# Fitting an antibody Fv to an LprI family protein

The site on this lysozyme inhibitor LprI family protein from Pleomorphomonadaceae posed a mixed chemical problem. Its helices presented alanines, leucines and a phenylalanine among charged and polar side chains, with acidic loops alongside. A binder had to cover the nonpolar surface without stranding the polar groups around it.

Target sequence: MTVCRRVVFSVLALTMATLSPAAGRAADPSFDCDRPKGEIETLICGDDELAALDVELAKAFAGALARSAANNVQDLRSSQDDWVKARNACRQADDKRGCAIDAYRKRLGEI

Starting Fv: VH: EVQLVESGGGLVQPGGSLRLSCAASGFTRSLPIISWVRQAPGKGLEWVASIAPYLGYADYADSVKGRFTISADTSKNTAYLQMNSLRAEDTAVYYCARISLYTLIIDLWGQGTLVTVSS VL: DIQMTQSPSSLSASVGDRVTITCRASQDISKYLAWYQQKPGKAPKLLIYSTDRLNSGVPSRFSGSGSGTDFTLTISSLQPEDFATYYCQQYVGRLYTFGQGTKVEIK

Backbone model:
């Protein structure tokens, strides 16, 4: 799988170095980027900000699951399924990245 | 190829302890949510515990609460199940399993490691 | 705690038969029901998730249906490689429960 972010190089005529970003691995989203499900998951895998938002939302969702009574769990599950569909509809947008960022930030405010 | 490999099973006396390991290999980015599911000889599947190391939670079946502890070392892509105060009814093949986030589906299983609790 | 009850516990069938296995949840689990296949000495393998969605690589002779508390796994024309034990599993929240299993044997 292609690395999701570019490695920044500093180049001098006498000291050409390929900098391996030891601490600079791309943020991992909460899902498997070896098998992204569609265009928006592929976009998230290539974008550190989206991947970080995805992890933040995954944490919020897991916390909401832990706090939910049995009947509320199903409503929470259903609303999350609907949200994932809405996020993935960003493939229709002119600015797919901006659409996805907005979707994550809005959802984080709701849960 | 993405794989989960369990280790640490064996024979132990009642009241004893054992630590199982689940090593994730072929993962290119991060350790997923890991679960332990056990199967007593000739019996069905029983969920034991799950850990979401990047999400900060762990859950346990009532049958093992207070005796078992699930943990993870994300630098090694490895999850652990510390089993204390073992009983005969804990005898089982212990499978490590991957859980997909948002969907919560178990979509990958290891091959299992046998734990036998017997005097 | 959500109990999952499978029926039957075992069945005998011939190659080509239509096989139906049922799973009942003790409370409404919506569509959050999975089916697994397990052959002797092997780990379980995911067949169906979300009640009726086939996992990648699973033959189309497998299908799932149901909602709420009553669910069905169907094998439309049983093949030799389908003789195995099948488990349903609920995954509504973070605490999982499996059915007791249904063993499908050659007649």
């Amino acid at each position: 799988m292609t690395v999701c972010r570019r490695v920044v190089f500093s180049v001098l005529a006498l000291t050409m170095a390929t900098l391996s970003p030891a601490a600079g691995r791309a943020a991992d989203p909460s899902f498997d980027c070896d098998r992204p499900k569609g265009e928006i998951e592929t976009l998230i895998c290539g974008d550190d900000e989206l991947a970080a938002l995805d992890v933040e939302l995954a944490k919020a969702f897991a916390g909401a699951l832990a706090r939910s009574a049995a009947n509320n769990v199903q409503d929470l599950r259903s609303s999350q399924d609907d949200w994932v569909k809405a996020r993935n509809a960003c493939r229709q947008a002119d600015d797919k990245r901006g659409c996805a960022i907005d979707a994550y930030r809005k959802r984080l405010g709701e849960i | 190829e993405v794989q989960l490999v369990e280790s640490g099973g064996g024979l132990v006396q009642p009241g004893g302890s054992l630590r199982l390991s689940c090593a994730a290999s072929g993962f290119t980015r991060s350790l997923p949510i890991i679960s332990w599911v056990r199967q007593a000889p000739g019996k069905g599947l029983e969920w034991v515990a799950s850990i979401a190391p990047y999400l900060g939670y762990a859950d346990y079946a009532d049958s093992v609460k207070g005796r078992f502890t699930i943990s993870a070392d994300t630098s090694k892509n490895t999850a652990y199940l510390q089993m204390n105060s073992l009983r005969a009814e804990d005898t089982a093949v212990y499978y490590c399993a991957r859980i997909s986030l948002y969907t919560l589906i178990i979509d990958l299983w290891g091959q299992g490691t046998l734990v036998t609790v017997s005097s | 705690d959500i109990q999952m009850t499978q029926s039957p516990s075992s069945l005998s069938a011939s190659v080509g038969d239509r096989v139906t296995i049922t799973c009942r949840a003790s409370q409404d689990i919506s569509k959050y029901l999975a089916w697994y296949q397990q052959k002797p000495g092997k780990a379980p393998k995911l067949l169906i998730y979300s009640t009726d969605r086939l996992n990648s690589g699973v033959p189309s002779r497998f299908s799932g249906s149901g909602s709420g508390t009553d669910f069905t796994l169907t094998i439309s024309s049983l093949q030799p490689e389908d003789f195995a034990t099948y488990y349903c599993q609920q995954y509504v929240g973070r605490l999982y429960t499996f059915g007791q299993g249904t063993k499908v044997e050659i007649k």

Nothing was measured at the bench: every structure and outcome here was computed. Numbering runs sequentially along each chain, and each step was compared with the template, the best design up to that point.

## Step 1: light-chain tyrosine 32 to glutamine

Replacing light-chain tyrosine 32 with glutamine gave a much poorer predicted binder. The tyrosine had lain against the target's Arg77 and hydrogen-bonded to its Asp81, whereas the variant could not be placed reliably. Glutamine can hydrogen-bond too, so the ring's shape and reach probably mattered.

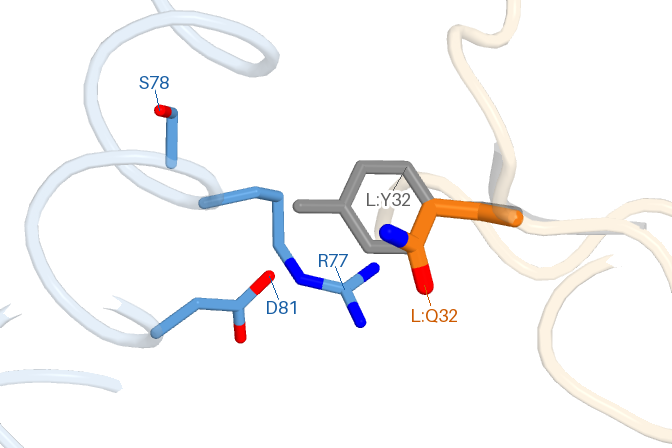
Light-chain tyrosine 32 (gray) to glutamine (orange), overlaid on the earlier pose, with target Arg77, Ser78 and Asp81 in blue. Each close-up shows one of several predicted models, with close polar atoms joined by dashes; the text counts only contacts that most of the models share.

## Step 2: heavy-chain glycine 26 to phenylalanine and arginine 29 to glutamine

Heavy-chain glycine 26 to phenylalanine, with arginine 29 to glutamine, left predicted binding about level. The phenylalanine found no lasting partner. Position 29 traded a salt bridge with target Asp28 for contacts along target Ser30 to Asp32, including a hydrogen bond to the Ser30 backbone, which may have compensated. The template stayed.

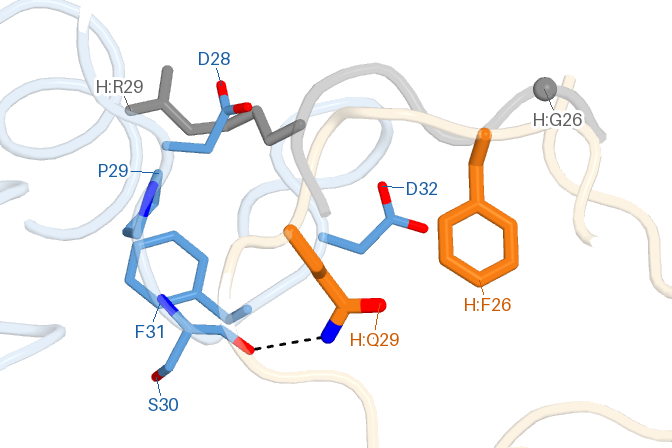
Heavy-chain glycine 26 to phenylalanine and arginine 29 to glutamine by target Asp28 to Asp32, with the old binder overlaid on the new pose.

## Step 3: heavy-chain leucine 31 to tyrosine

Changing heavy-chain leucine 31 to tyrosine produced a comparable predicted binder and was not kept. Unlike the leucine, the ring reached the target's Val55 and Lys59, but heavy-chain Leu101 lost touch with target Ser30. The added contact brought no net benefit.

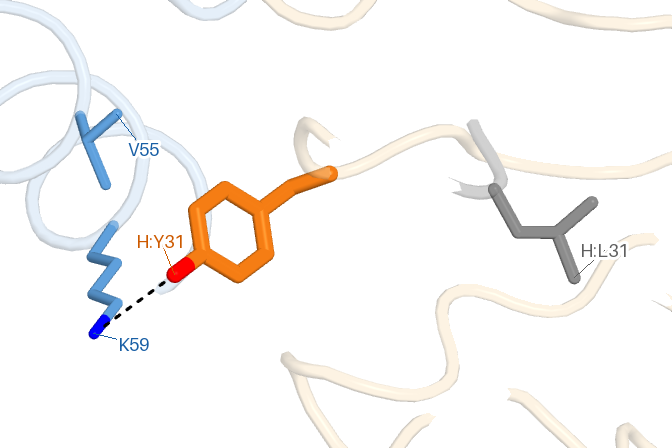
Heavy-chain leucine 31 to tyrosine by target Val55 and Lys59, with the old binder overlaid on the new pose.

## Step 4: heavy-chain tyrosine 57 to valine and serine 100 to arginine

Together, heavy-chain tyrosine 57 to valine and serine 100 to arginine made a better predicted binder, which became the template. Valine gave up the tyrosine's contact with target Ala62. Arginine, where serine had made no stable contact, rested against target Phe31, despite the like charge of target Lys37 nearby. Heavy-chain Leu101 and Tyr102 also reached target Phe61 and Leu57, respectively. Better nonpolar packing may explain the gain, but neither replacement can be credited alone.

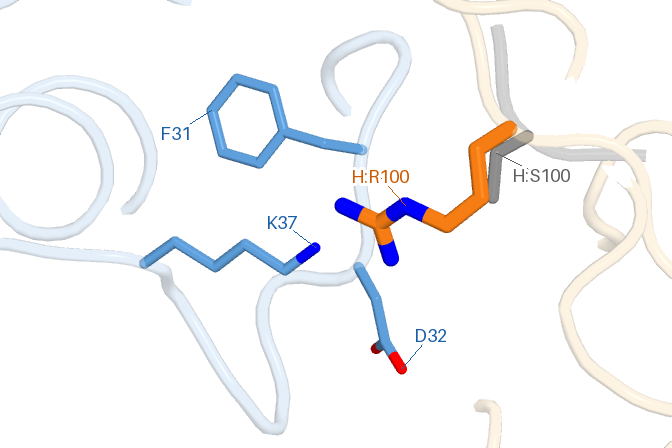
Heavy-chain serine 100 to arginine with target Phe31, Asp32 and Lys37.

## Step 5: heavy-chain arginine 100 to glutamate and light-chain tyrosine 32 to arginine

A much poorer predicted binder came from combining heavy-chain arginine 100 to glutamate with light-chain tyrosine 32 to arginine. The glutamate left target Phe31 and only grazed target Lys37. The new arginine formed a salt bridge with target Asp81 but put positive charge against target Arg77. The pose moved, breaking salt bridges from heavy-chain Arg29 and light-chain Lys31.

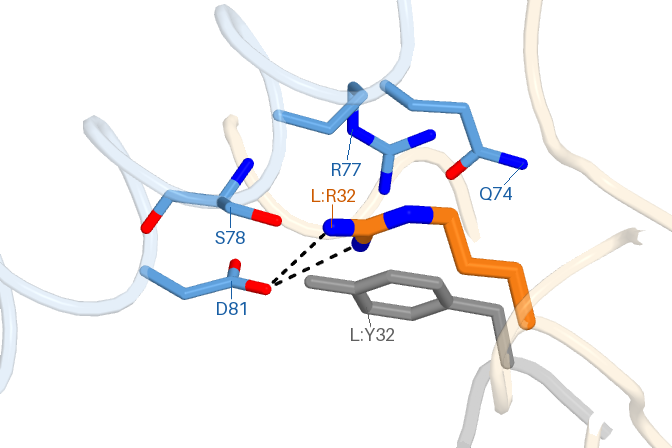
Light-chain tyrosine 32 to arginine with target Gln74, Arg77, Ser78 and Asp81.

## Step 6: light-chain tyrosine 32 to arginine

On its own, light-chain tyrosine 32 to arginine also gave a far poorer predicted binder. The tyrosine's contacts with target Arg77, Ser78 and Asp81 gave way to an uncertain placement of the Fv. Since neutral glutamine had fared badly too, loss of the ring is a likelier common cause than repulsion.

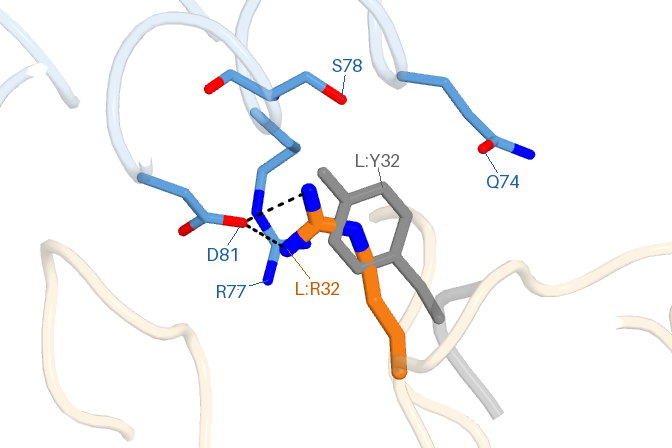
Light-chain tyrosine 32 to arginine near target Gln74, Arg77, Ser78 and Asp81.

## Step 7: light-chain tyrosine 91 to tryptophan

With light-chain tyrosine 91 changed to tryptophan, the Fv was a much poorer predicted binder. The backbone hydrogen bond to target Arg77 survived, and the indole added contact there. Its bulk apparently displaced the Fv, however: heavy-chain Arg98 lost its salt bridge to target Asp32, and heavy-chain Tyr102 its hydrogen bond to target Asp54.

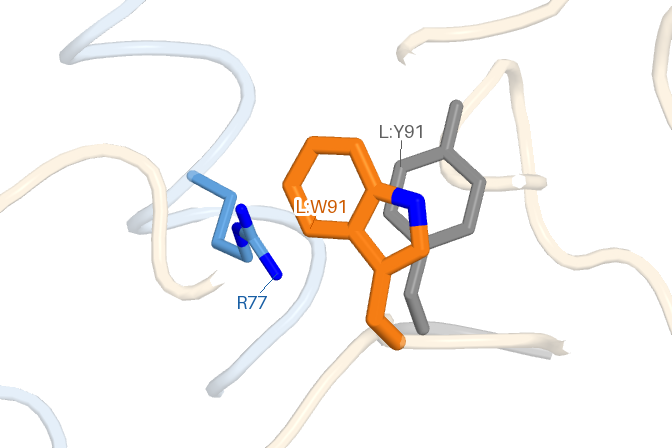
Light-chain tyrosine 91 to tryptophan beside target Arg77.

## Step 8: heavy-chain alanine 52 to isoleucine

Heavy-chain alanine 52 to isoleucine yielded a better predicted binder and a new template. Alanine had made no lasting contact, while isoleucine reached the target's Ala62, Leu65 and Ala66, a nonpolar helix face suited to a branched hydrocarbon. The pose shifted, costing hydrogen bonds from heavy-chain Tyr102 to target Asp54 and from heavy-chain Thr103 to target Arg77. Covering that face seems to have outweighed them.

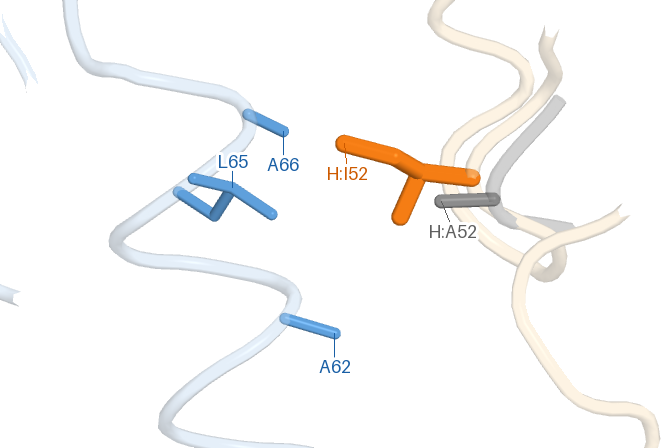
Heavy-chain alanine 52 to isoleucine by target Ala62, Leu65 and Ala66, with the old binder overlaid on the new pose.

## Step 9: heavy-chain leucine 101 to glycine

Trimming heavy-chain leucine 101 to glycine made little difference to predicted binding, and the template was retained. Packing against target Ala58 and Phe61 largely vanished, and heavy-chain Ile52 slid off target Leu65 and Ala66. In the altered pose, heavy-chain Tyr102 hydrogen-bonded to target Asp54 and Arg87, perhaps offsetting those losses.

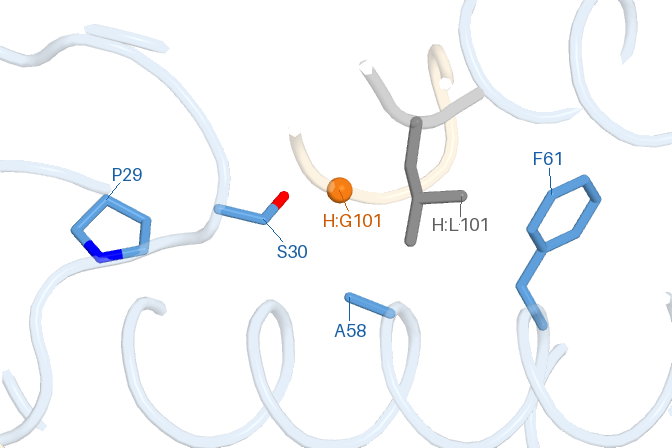
Heavy-chain leucine 101 to glycine with target Pro29, Ser30, Ala58 and Phe61.

## Step 10: heavy-chain leucine 31 to tyrosine

Heavy-chain leucine 31 to tyrosine gave a better predicted binder in this background and was carried forward. Neither side chain held a contact with the target. Heavy-chain Tyr54 gained one with target Ala62 while others were lost, so the contacts offer no clear explanation. The contrast with step 3 suggests that its value depended on the intervening replacements.

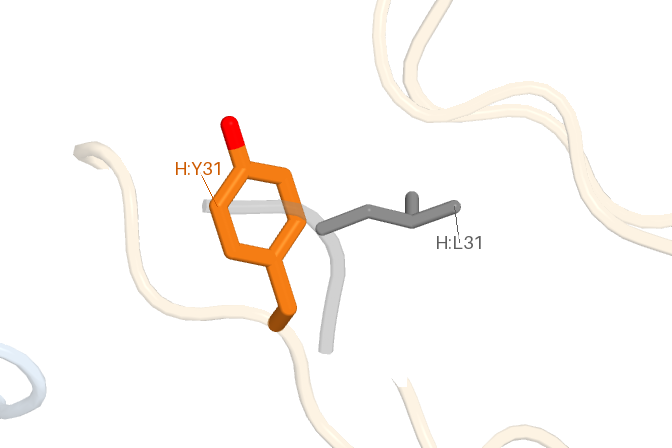
Heavy-chain leucine 31 to tyrosine, with no target residue near enough to draw.

## Step 11: heavy-chain leucine 55 to phenylalanine and tyrosine 102 to phenylalanine

Changing both heavy-chain leucine 55 and tyrosine 102 to phenylalanine made a poorer predicted binder. The ring at 55 newly covered target Ala62, Gly63 and Ala66. The ring at 102 kept target Ala58, Phe61 and Gln80 but exchanged Val84 for Leu57. Heavy-chain Tyr54 and Leu101 each lost packing, and the cost cannot be assigned to either replacement.

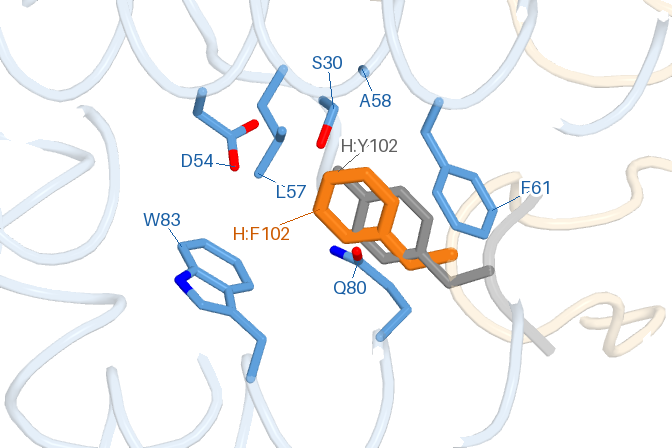
Heavy-chain tyrosine 102 to phenylalanine with target Leu57, Ala58, Phe61 and Gln80.

## Step 12: heavy-chain threonine 103 to tyrosine

Heavy-chain threonine 103 to tyrosine resulted in a far poorer predicted binder. Threonine had brushed target Arg77, and tyrosine only skimmed the target's Lys37, Arg77 and Asp81. Light-chain Tyr32 lost contact with target Gln74, possibly through crowding, though that scarcely explains so large a drop.

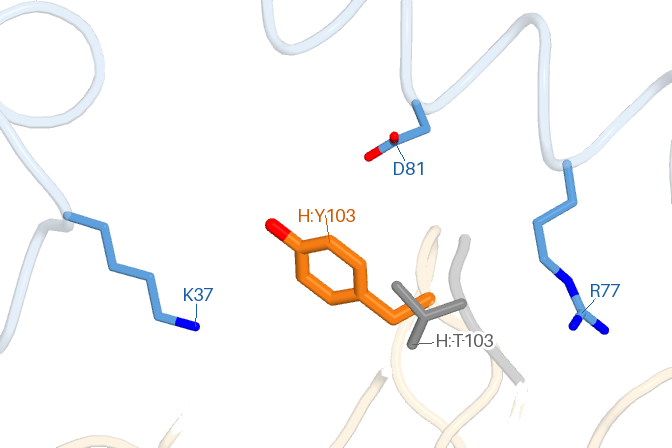
Heavy-chain threonine 103 to tyrosine with target Lys37, Arg77 and Asp81.

## Step 13: light-chain glycine 93 to tyrosine and arginine 94 to tryptophan

Light-chain glycine 93 to tyrosine, paired with arginine 94 to tryptophan, gave a much poorer predicted binder. The arginine had hydrogen-bonded to the target backbone at Leu65 and Ser68, and its own backbone to that of target Ala70. Both new rings touched target Leu65, and the tyrosine also Val73, but those bonds disappeared. The shifted pose also drew heavy-chain Ile52 off target Leu65 and Ala66.

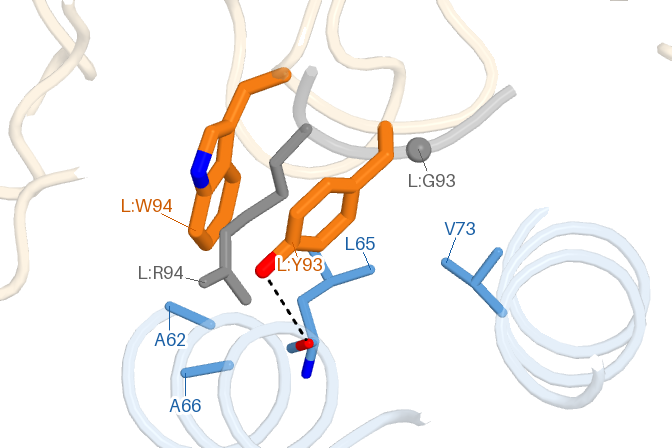
Light-chain glycine 93 to tyrosine and arginine 94 to tryptophan by target Ala62, Leu65, Ala66 and Val73, with the old binder overlaid on the new pose.

## Step 14: light-chain arginine 94 to aspartate and leucine 95 to tryptophan

The Fv carrying light-chain arginine 94 to aspartate and leucine 95 to tryptophan was a far poorer predicted binder. Both original residues had touched target Ala70, and the variant had no dependable placement. Aspartate cannot donate hydrogen bonds to backbone carbonyls as arginine does, although the tryptophan's bulk may also have contributed.

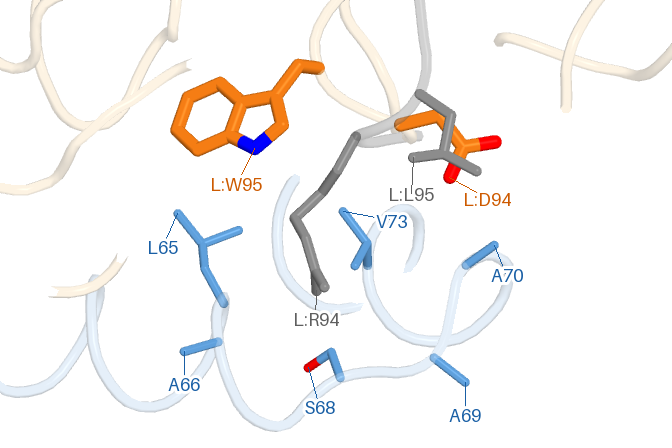
Light-chain arginine 94 to aspartate and leucine 95 to tryptophan near target Leu65, Ser68 and Ala70.

## Step 15: heavy-chain tyrosine 102 to isoleucine

Heavy-chain tyrosine 102 to isoleucine made a much poorer predicted binder. Isoleucine kept the target's Ala58 and Phe61 but lost Gln80 and Val84, suggesting that it was too short to span the site.

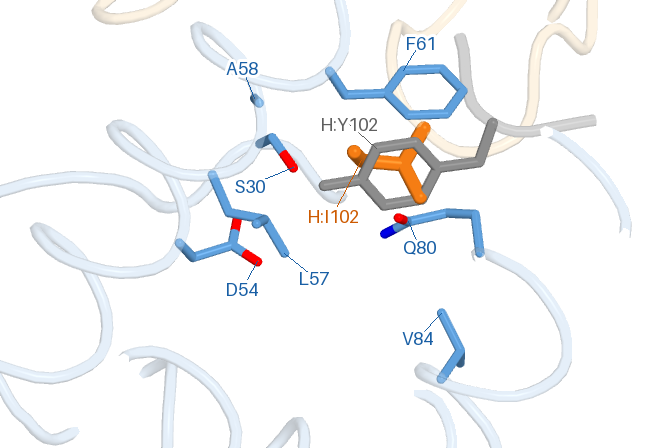
Heavy-chain tyrosine 102 to isoleucine with target Ala58, Phe61, Gln80 and Val84.

## Step 16: heavy-chain tyrosine 102 to arginine

Turning heavy-chain tyrosine 102 to arginine likewise gave a far poorer predicted binder. Arginine kept the target's Gln80 and Val84 but lost Ala58 and Phe61, the reverse of isoleucine. An aromatic ring apparently served to engage both sides together.

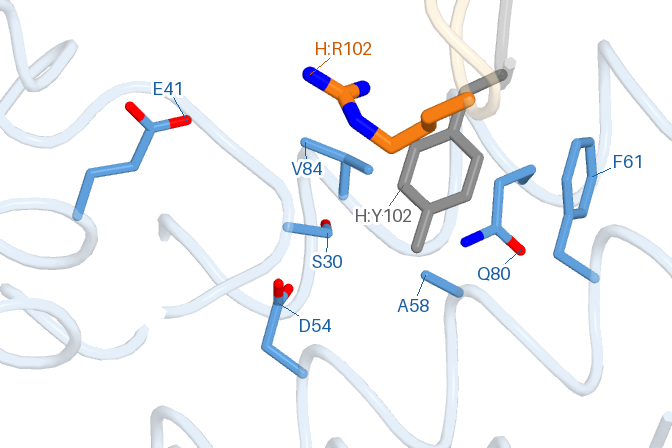
Heavy-chain tyrosine 102 to arginine with target Ala58, Phe61, Gln80 and Val84.

## Step 17: light-chain arginine 94 to isoleucine

A much poorer predicted binder followed from light-chain arginine 94 to isoleucine. The hydrogen bonds to the target backbone were gone, and isoleucine made no stable contact. The pose moved, again taking heavy-chain Ile52 off target Leu65 and Ala66. This single replacement supports the inference that the arginine anchored that end of the interface.

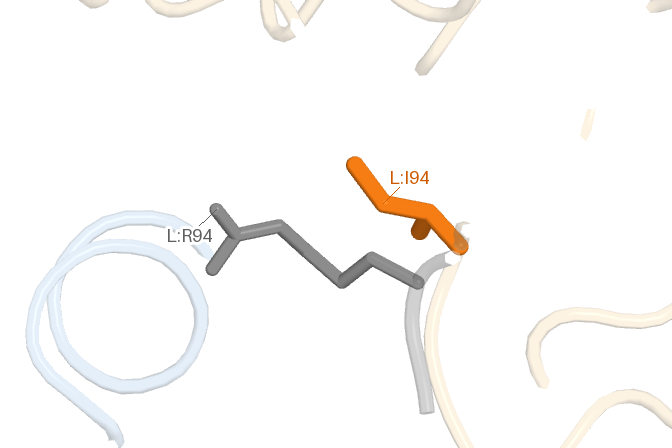
Light-chain arginine 94 to isoleucine, with the old binder overlaid on the new pose and no target residue near enough to draw.

## What the target wanted

The best design came from step 10 and was a far better predicted binder than the start, with a confidently modelled interface. Its replacements were all heavy-chain: leucine 31 to tyrosine, alanine 52 to isoleucine, tyrosine 57 to valine and serine 100 to arginine.

Final Fv: VH: EVQLVESGGGLVQPGGSLRLSCAASGFTRSYPIISWVRQAPGKGLEWVASIIPYLGVADYADSVKGRFTISADTSKNTAYLQMNSLRAEDTAVYYCARIRLYTLIIDLWGQGTLVTVSS VL: DIQMTQSPSSLSASVGDRVTITCRASQDISKYLAWYQQKPGKAPKLLIYSTDRLNSGVPSRFSGSGSGTDFTLTISSLQPEDFATYYCQQYVGRLYTFGQGTKVEIK

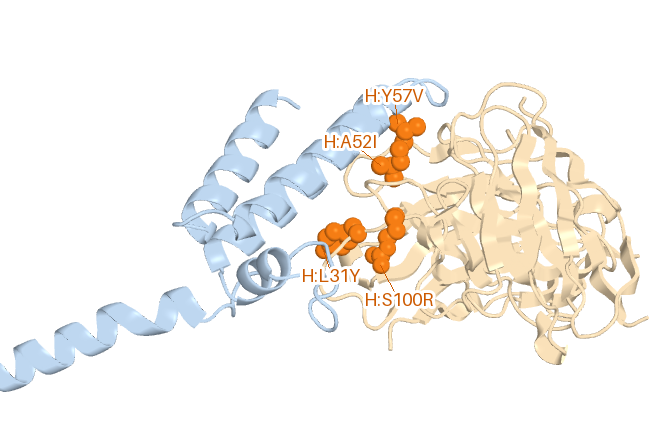
The final complex, with the target pale blue, the binder pale orange and side chains that differ from the start as orange spheres.

The predictions favored tyrosine at light-chain 32 against target Arg77, tyrosine at heavy-chain 102 spanning target Ala58, Phe61, Gln80 and Val84, and arginine at light-chain 94 bonding to the target backbone around Leu65 and Ser68. They also favored a branched nonpolar side chain at heavy-chain 52, over target Ala62, Leu65 and Ala66. The backbones of light-chain Tyr91 and Val92 held target Arg77, while heavy-chain 29 and 101 appeared more forgiving.

The predictions argued against removing the ring at light-chain 32 or heavy-chain 102, replacing light-chain Arg94, and adding bulk at light-chain 91 or heavy-chain 103. A new local contact was seldom enough when the rest of the interface gave way to accommodate it.